# Fitting a minibinder to the helical surface of KdsD

The site on arabinose 5-phosphate isomerase KdsD, from Betaproteobacteria, poses a mixed chemical problem. Its helices expose methionine, valine, leucine and isoleucine among charged side chains, with more basic residues in nearby loops. A binder has to cover the nonpolar surface while leaving those charges access to water or a suitable partner.

Target sequence: MSTVKHCLDRKPKTIVSVPPHDKVVKALELMRDKRVRSILVLEDEKLVGIVSQGDCAIKVLLPGANAAETSIESVMTRKLITVKLEDTLESCMATMVKLHIRHLPVIDAGTVIGVVSIGDIVKEILSLQGNQIDFLETFIKGHEGN

Starting minibinder: DSEAADLSEEDKQALMSRLQRASERASSSGGSAEGLKDFYRALKEVVPSMSDDDIDRYGEELAKALLIFLRLLRSQ

The predicted pose of the binder on its target:
């Protein structure tokens, strides 16, 4: 019922991204300045990966590599799960739980148009349930009276 | 909401534990009316009590609980 479009409409339209040939230090600066924990990697507006703080910690910091010399494409996650505007928030949430994913890029006509997080979806679904619970209480009371 | 961010980690964990127990009771009852109402009350209490960062931190657990709730609600 509630869809990815409903969730995206409540979010800023700005997409935070970096190109794959940029260095990890640029992704980290952007994460700091935009206060995000992951960044989309776009090449010519096409989604090619996601780079996270965890990727940087494990693949750059831990082995002692230099963030200024390490390319984003060498550390980014390439296997992407994406969603469409018409996908239900429940299906997105199920996918995120099953695959332990916290962010889903939204693709429309081959183009990334946003990102939904697990927090975005939880908040949106919970804000909507008040009306359904009121309906359920009315239905339950009638059902029990029968 | 800034006052909601003043909850101790102990209090946040207690809220999540209560949510987990409400989820288990509703599931064990097969989604009885009483079970679902208690589950919803727990959900409604947890989210306003937490900051955006808390929601992100507990997001998977909250999502799991919400999925169970929606499934039980639909089975009615």
């Amino acid at each position: 019922m509630s869809t990815v479009k409903h969730c995206l409409d409540r979010k800023p339209k700005t997409i935070v991204s970096v190109p794959p040939h940029d260095k990890v230090v640029k992704a980290l600066e952007l994460m700091r300045d935009k206060r995000v924990r992951s960044i989309l990697v776009l090449e010519d507006e096409k989604l090619v990966g996601i780079v996270s703080q965890g990727d940087c910690a494990i693949k750059v910091l831990l082995p002692g590599a230099n963030a200024a010399e390490t390319s984003i494409e060498s550390v980014m996650t390439r296997k992407l799960i994406t969603v469409k505007l018409e996908d239900t928030l429940e299906s997105c949430m199920a996918t995120m739980v099953k695959l332990h994913i916290r962010h889903l890029p939204v693709i429309d006509a081959g183009t990334v148009i946003g990102v939904v997080s697990i927090g975005d979806i939880v908040k949106e679904i919970l804000s909507l349930q008040g009306n359904q619970i009121d309906f359920l209480e009315t239905f339950i009371k009638g059902h029990e009276g029968n | 909401d800034s006052e909601a961010a003043d909850l101790s980690e102990e209090d946040k964990q207690a809220l999540m534990s209560r949510l987990q127990r409400a989820s288990e009771r509703a599931s064990s009852s097969g989604g009885s009316a009483e079970g679902l109402k208690d589950f919803y009350r727990a959900l409604k209490e947890v989210v306003p009590s937490m900051s955006d960062d808390d929601i992100d931190r507990y997001g998977e657990e909250l999502a799991k609980a919400l999925l169970i709730f929606l499934r039980l609600l639909r089975s009615q």

All structures and binding effects described here are computed, and none has been measured. The 76-residue binder meets the target through its second and third helices. Each design is made from, and compared with, the best design so far.

## L67N

L67N is predicted to bind worse and is dropped. In binder helix 3, L67 rests against target M93, A94 and V97, whereas asparagine only grazes M93. A short, polar amide is probably a poor cover for this nonpolar patch.

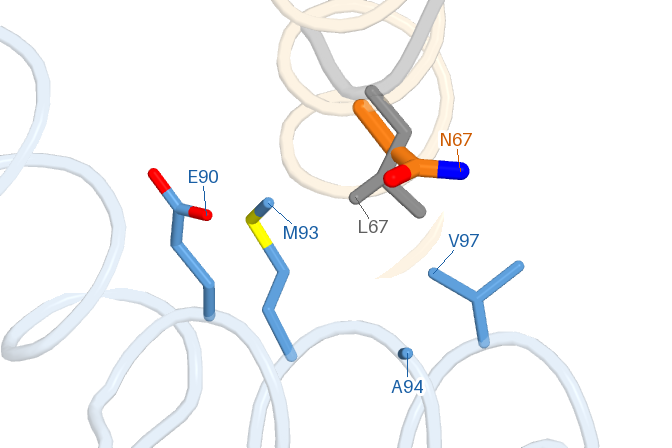
L67N near target M93, A94 and V97, with the old side chain gray, the new one orange and target residues blue. Each close-up shows one of several predicted models, with close polar atoms joined by dashes; a bond that most other predictions lack is treated as absent in the text.

## Y40H

Y40H ranks about the same, so tyrosine stays. From binder helix 2, Y40 lies against target G130 and I133. Histidine keeps I133, adds a hydrogen bond to its backbone and reaches target E137 in place of G130, apparently an even trade.

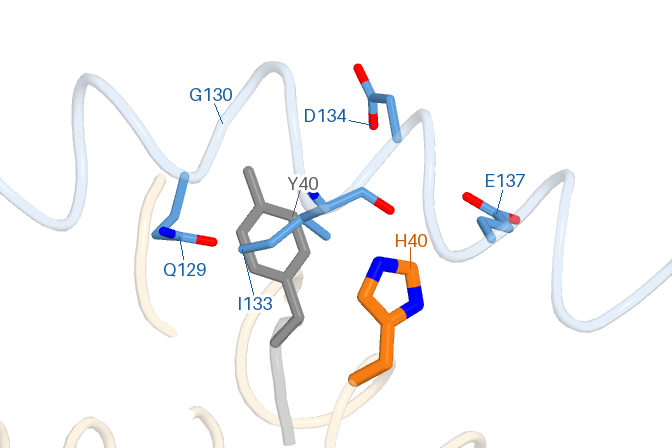
Y40H near target G130, I133 and E137.

## L67Y

L67Y is predicted to be damaging, and leucine is kept. Like asparagine, tyrosine leaves target A94 and V97 and only brushes M93. Its large, rigid ring may be unable to settle where leucine does.

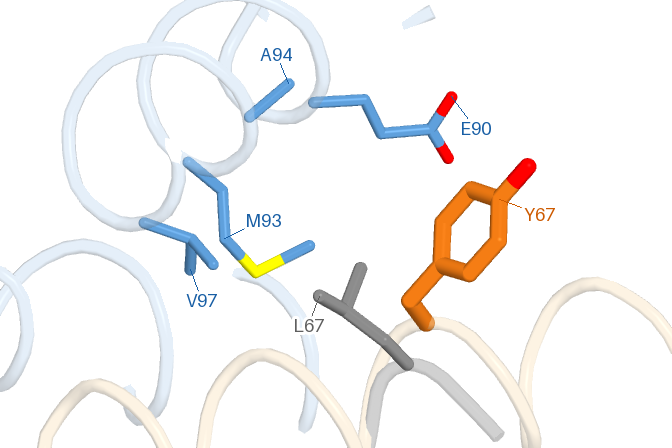
L67Y near target M93, A94 and V97.

## S23A and L67M

S23A with L67M is predicted to be tolerated, without displacing the best design so far. Binder position 23, in helix 1, has no lasting target contact in either form. M67 preserves leucine's contacts with target M93, A94 and V97, suggesting that this patch accepts a flexible, nonpolar chain of similar size.

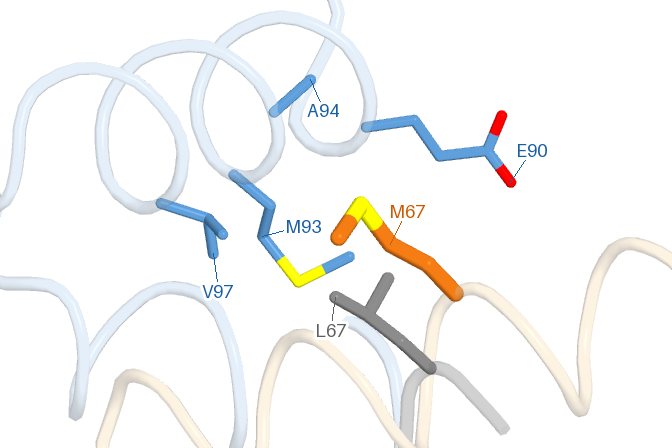
L67M near target M93, A94 and V97.

## D52L, E60R, L62Y and L66W

Together, D52L, E60R, L62Y and L66W rank far worse and are discarded. The complex cannot be modelled reliably, so only the old contacts offer clues. Binder D52 forms a salt bridge with target K123, E60 hydrogen-bonds to target H100, L62 skims target V122, and L66 nestles among target M93, V122 and I125. Removing acids and adding bulky rings could each hurt, but the causes cannot be separated.

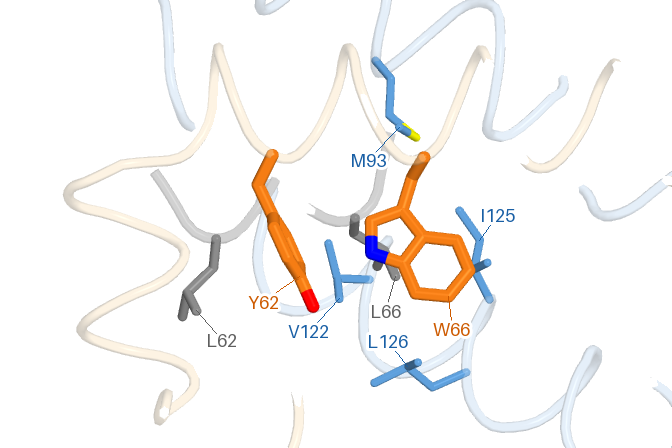
L66W and L62Y near target M93, V122, I125 and L126.

## F69L

F69L is predicted to bind better and becomes the best design so far. Binder F69 touches target I133, yet leucine has no persistent target contact. Elsewhere, binder Y40 gains target L136 and binder I55 gains target V122, while helix 2 loses target G130, E137 and I140. The smaller side chain may let the helices settle differently, but the contacts do not clearly explain the gain.

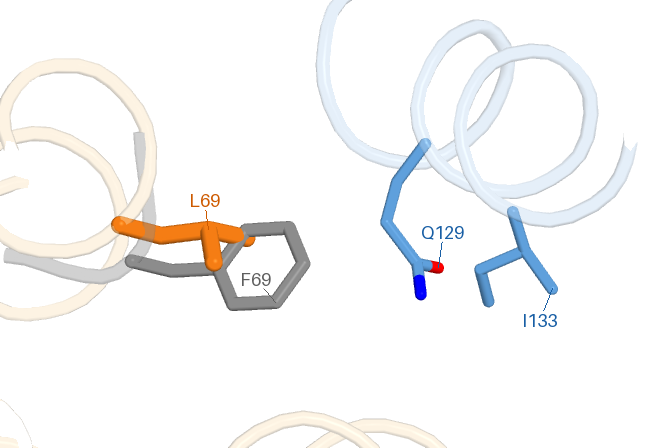
F69L near target Q129 and I133.

## A63F

A63F ranks worse, so alanine remains. Binder A63 sits against target M93 and I118, and phenylalanine extends this to M96, V97, I121 and V122. However, the binder shifts, and its I55 loses target V122 and K123. The ring probably takes up too much room, gaining local contact at the expense of the overall fit.

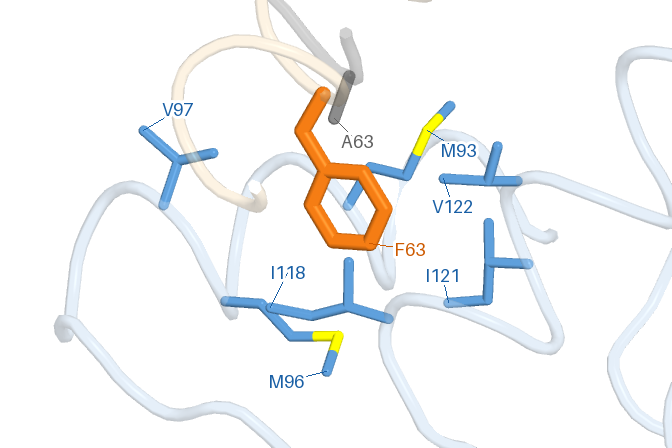
A63F among target M93, M96, V97, I118, I121 and V122.

## K44F, L62Y, L67V and L69H

The combination of K44F, L62Y, L67V and L69H is predicted to bind far worse and is set aside. No trustworthy arrangement emerges. Beforehand, binder K44 touches target I133, L62 touches target V122, and L67 spans target E90, M93, A94 and V97; binder L69 has no regular partner. Valine may be too short, or tyrosine too large, but neither is tested alone.

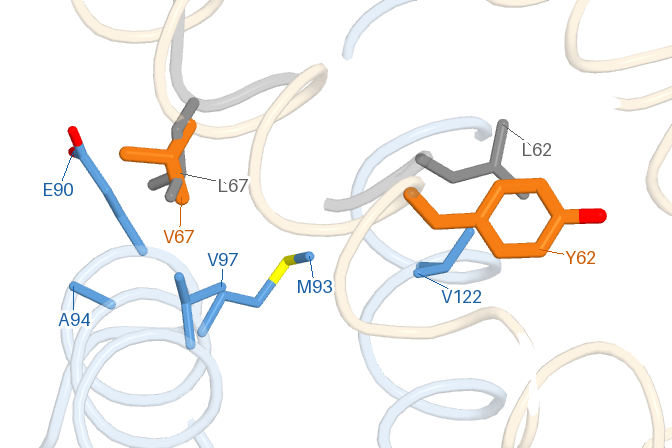
L67V and L62Y near target E90, M93, A94, V97 and V122.

## D56E and L67M

D56E with L67M leaves the ranking essentially unchanged and is not adopted. The longer acid at binder position 56 keeps a backbone hydrogen bond to target R102, touches target R37, and adds hydrogen bonds to target S117 and the G119 backbone. Binder M67, meanwhile, holds target M93 and A94 but loses E90 and V97. The extra polar contacts bring no net gain, perhaps because they replace bonds to water.

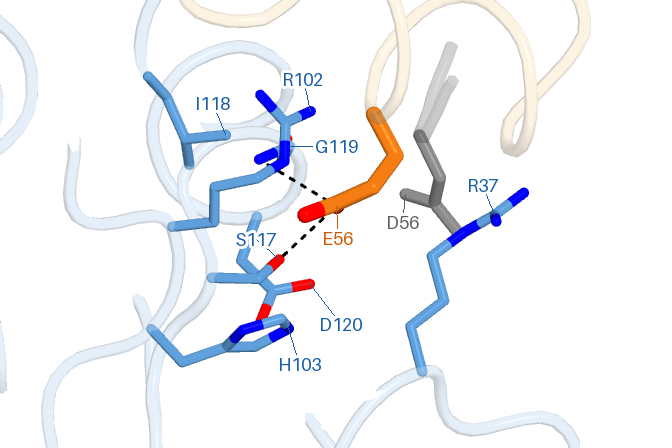
D56E near target R37, R102, S117 and G119.

## K44T

K44T is predicted to be tolerated, though it is not carried forward. Lysine in binder helix 2 reaches target I133, while the shorter threonine makes no consistent contact. That contact seems dispensable, or is offset as binder A33 gains target I140 and binder Y40 trades target L136 for L126 and G130.

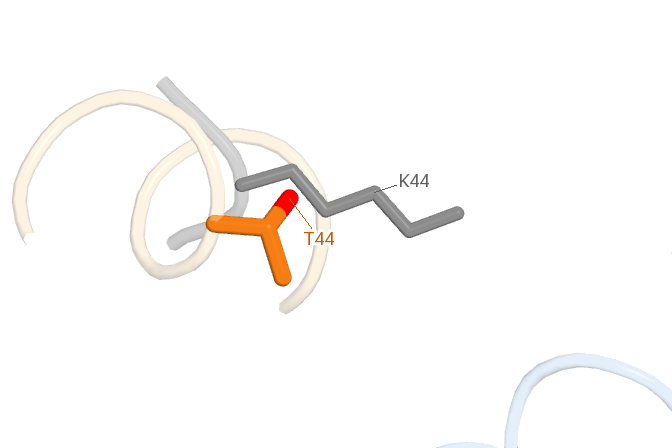
K44T, with the old binder laid onto the new pose and no target residue close enough to draw.

## Y40I, K44Q, A63Q and R74F

With Y40I, K44Q, A63Q and R74F, the design ranks about level, and none is kept. Binder I40 retains target I133 and L136, while Q44 only grazes the surface. Binder Q63 keeps target M93 and I118 and hydrogen-bonds to the target I101 backbone, so position 63 can hold more than alanine. Binder F74 gives up arginine's salt bridge with target E90 for contact with target M1 and S2. The binder shifts and its R41 pairs with target E137, so gains and losses may cancel.

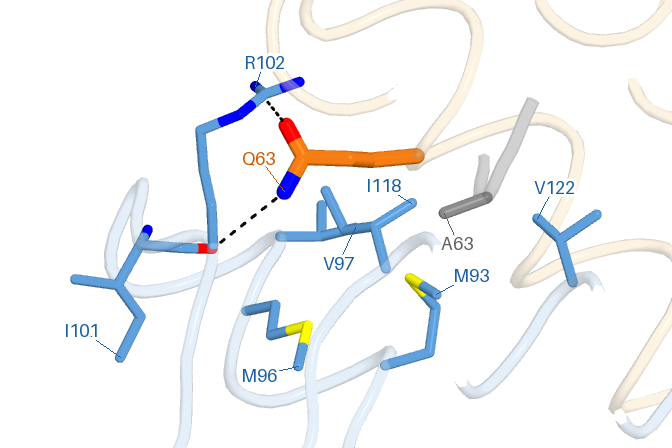
A63Q near target M93, I101 and I118.

## S2D, K37V, Y58F and L67M

S2D, K37V, Y58F and L67M are jointly predicted to be advantageous, and all enter the best design so far. Binder positions 2 and 58 make no sustained target contact before or after, and M67 keeps only target A94. In binder helix 2, V37 meets target I133, L136 and E137, where lysine had no firm contact. Neighbouring A33 and L36 regain target I140 and L136. Better nonpolar coverage is a plausible explanation, although no replacement can be credited individually.

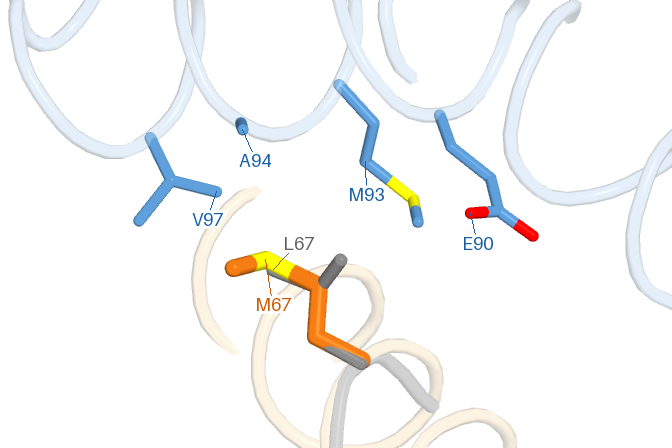
L67M near target E90, M93, A94 and V97.

## V37A, D56Q, R57P and E60K

V37A, D56Q, R57P and E60K together rank far worse and are abandoned. The binder's placement becomes too uncertain to read new contacts. Alanine shortens the side chain covering target I133 and L136, and glutamine removes a charge near target R102. Proline could distort helix 3 where binder R57 makes a backbone hydrogen bond with that same arginine, and lysine reverses the charge facing target H100. Any of these might contribute.

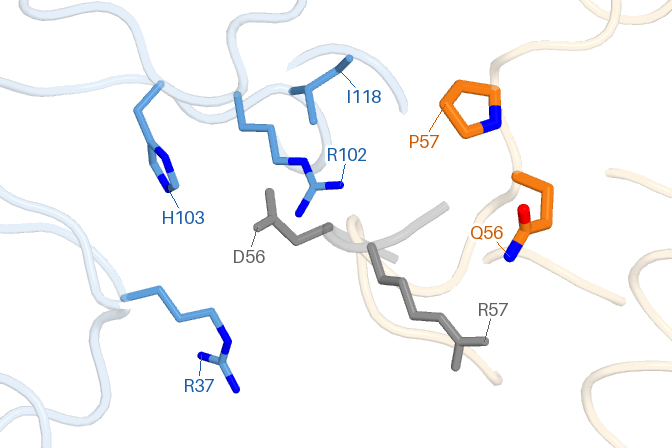
D56Q and R57P laid onto the earlier design's pose, near target R37, R102, H103 and I118.

## K44M and I55V

K44M with I55V is predicted to bind better, giving a new best design so far. Binder position 44 contacts target L126 before and after, but methionine offers it an uncharged neighbour. In helix 3, V55 settles against target K123, which isoleucine only brushed, and binder V47 also gains target L126. A closer nonpolar fit around L126 may be responsible, though the replacements are not tested separately.

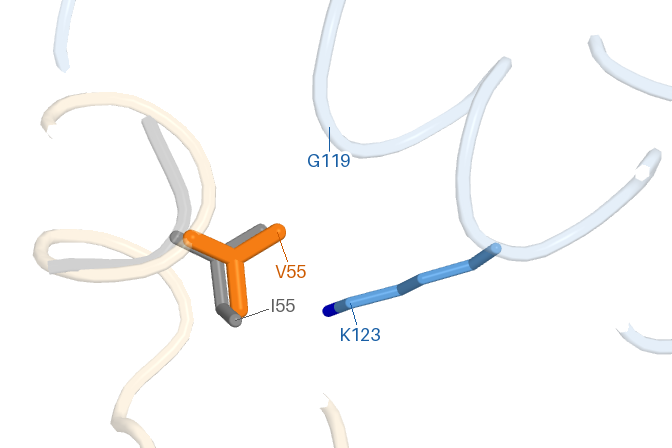
I55V near target G119 and K123.

## L36W, E60H, A63I and L73H

L36W, E60H, A63I and L73H are predicted to be severely damaging as a set, and none is retained. Binder W36 adds target I133 to L136, and I63 adds target V97 to M93 and I118. Binder H60 swaps the hydrogen bond to target H100 for bonds to the M96 and I101 backbone, while H73 hydrogen-bonds to target Q132 but leaves Q129. Elsewhere, binder E34, V37 and Y40 lose target I140, L136 and L126, respectively. Added bulk may unseat helix 2, but the contacts do not fully explain so large a drop.

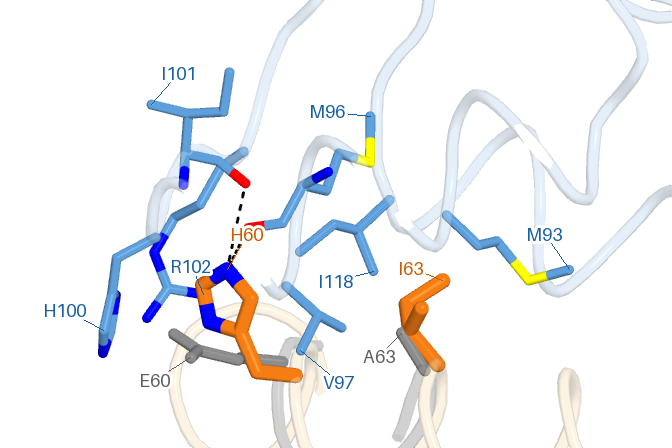
E60H and A63I near target M93, M96, V97, H100, I101 and I118.

## A33P and L62I

A33P with L62I makes little difference to the ranking and is left behind. Proline, near the start of binder helix 2 where it is more easily accommodated, adds target F139 to alanine's contact with I140. Binder I62 meets target V122 more firmly than leucine does, but binder V37 loses target L136, possibly offsetting these gains.

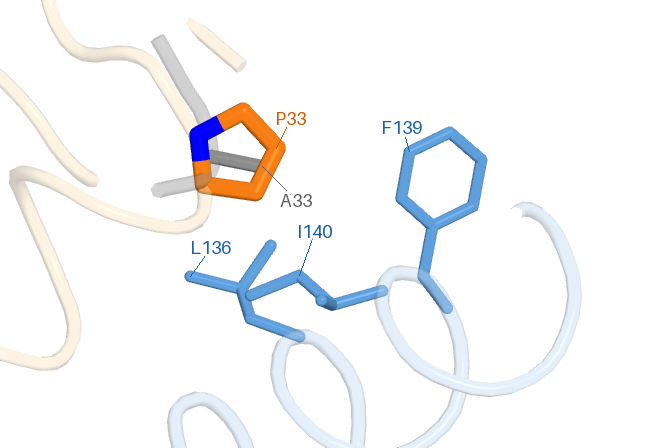
A33P near target L136, F139 and I140.

## E34R, F39L, V46I and D53A

E34R, F39L, V46I and D53A are predicted to be tolerated together, and the best design so far stands. Binder R34 keeps target I140 and adds a salt bridge with target E144, while A53 loses aspartate's bridge to target R37. Binder positions 39 and 46 remain without stable target contacts. One ion pair may simply compensate for the other.

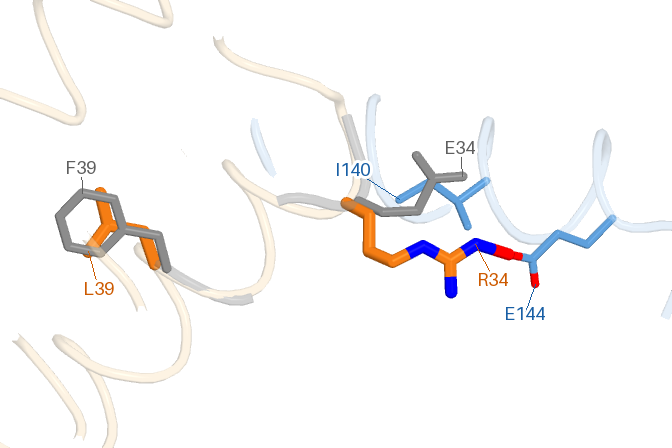
E34R and F39L, with target I140 and E144.

## S23A

S23A alone ranks much the same and is not taken up. Neither serine nor alanine in binder helix 1 engages the target, which fits a position with little role in the interface.

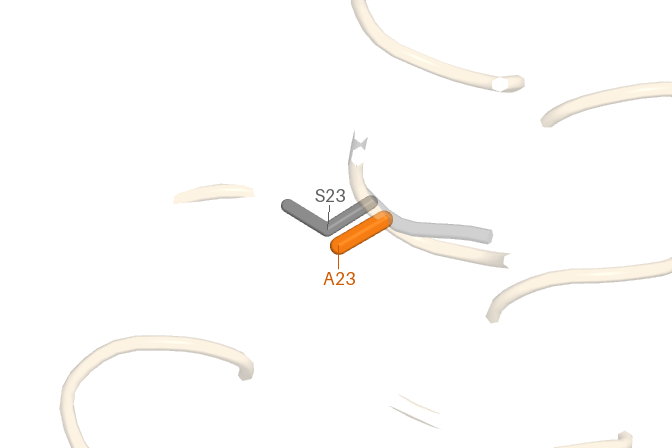
S23A, with no target residue close enough to draw.

## What this target wants from a binder

The best design overall carries S2D, K37V, K44M, I55V, Y58F, L67M and F69L. It ranks far better than the start, and its interface is predicted with confidence.

Final sequence: DDEAADLSEEDKQALMSRLQRASERASSSGGSAEGLVDFYRALMEVVPSMSDDDVDRFGEELAKALMILLRLLRSQ

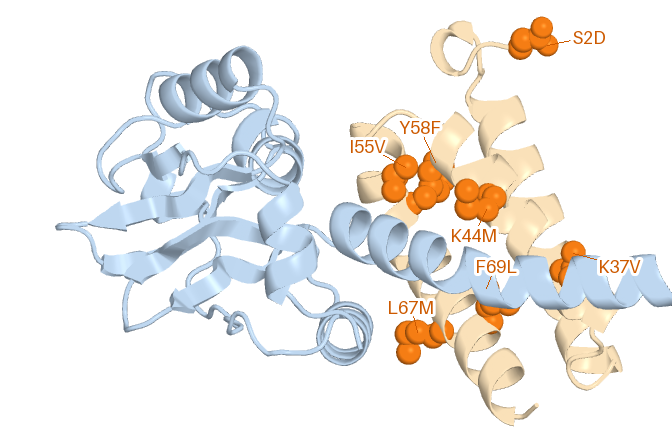
The whole final complex, with the target pale blue, the binder pale orange and side chains that differ from the start as orange spheres.

The predictions favor broad nonpolar coverage from both contacting helices. In binder helix 2, A33, L36 and V37 cover target L136 and I140, while Y40, L43, M44 and V47 gather around target L126. In binder helix 3, A63, L66, M67 and L70 cover target M93, A94, V97, I118, V122 and I125. Position 67 suits leucine or methionine, position 63 suits alanine and may accept flexible glutamine, and position 69 does better with leucine than phenylalanine.

Around this core, the favored design pairs binder D52 and D53 with target K123 and R37, binder R41 with target D134 and E137, and binder R74 with target E90. Binder D56 and E60 hydrogen-bond to target S117 and H100. These polar contacts are not tested by single replacements, and some appear exchangeable.

The predictions argue against asparagine or tyrosine at binder position 67 and phenylalanine at 63. With less certainty about the cause, they also disfavor combinations that crowd helix 3 with bulky side chains or remove several of its acids. Extra contacts alone do not make a design rank better; the predictions favor side chains that fit while leaving both helices well seated.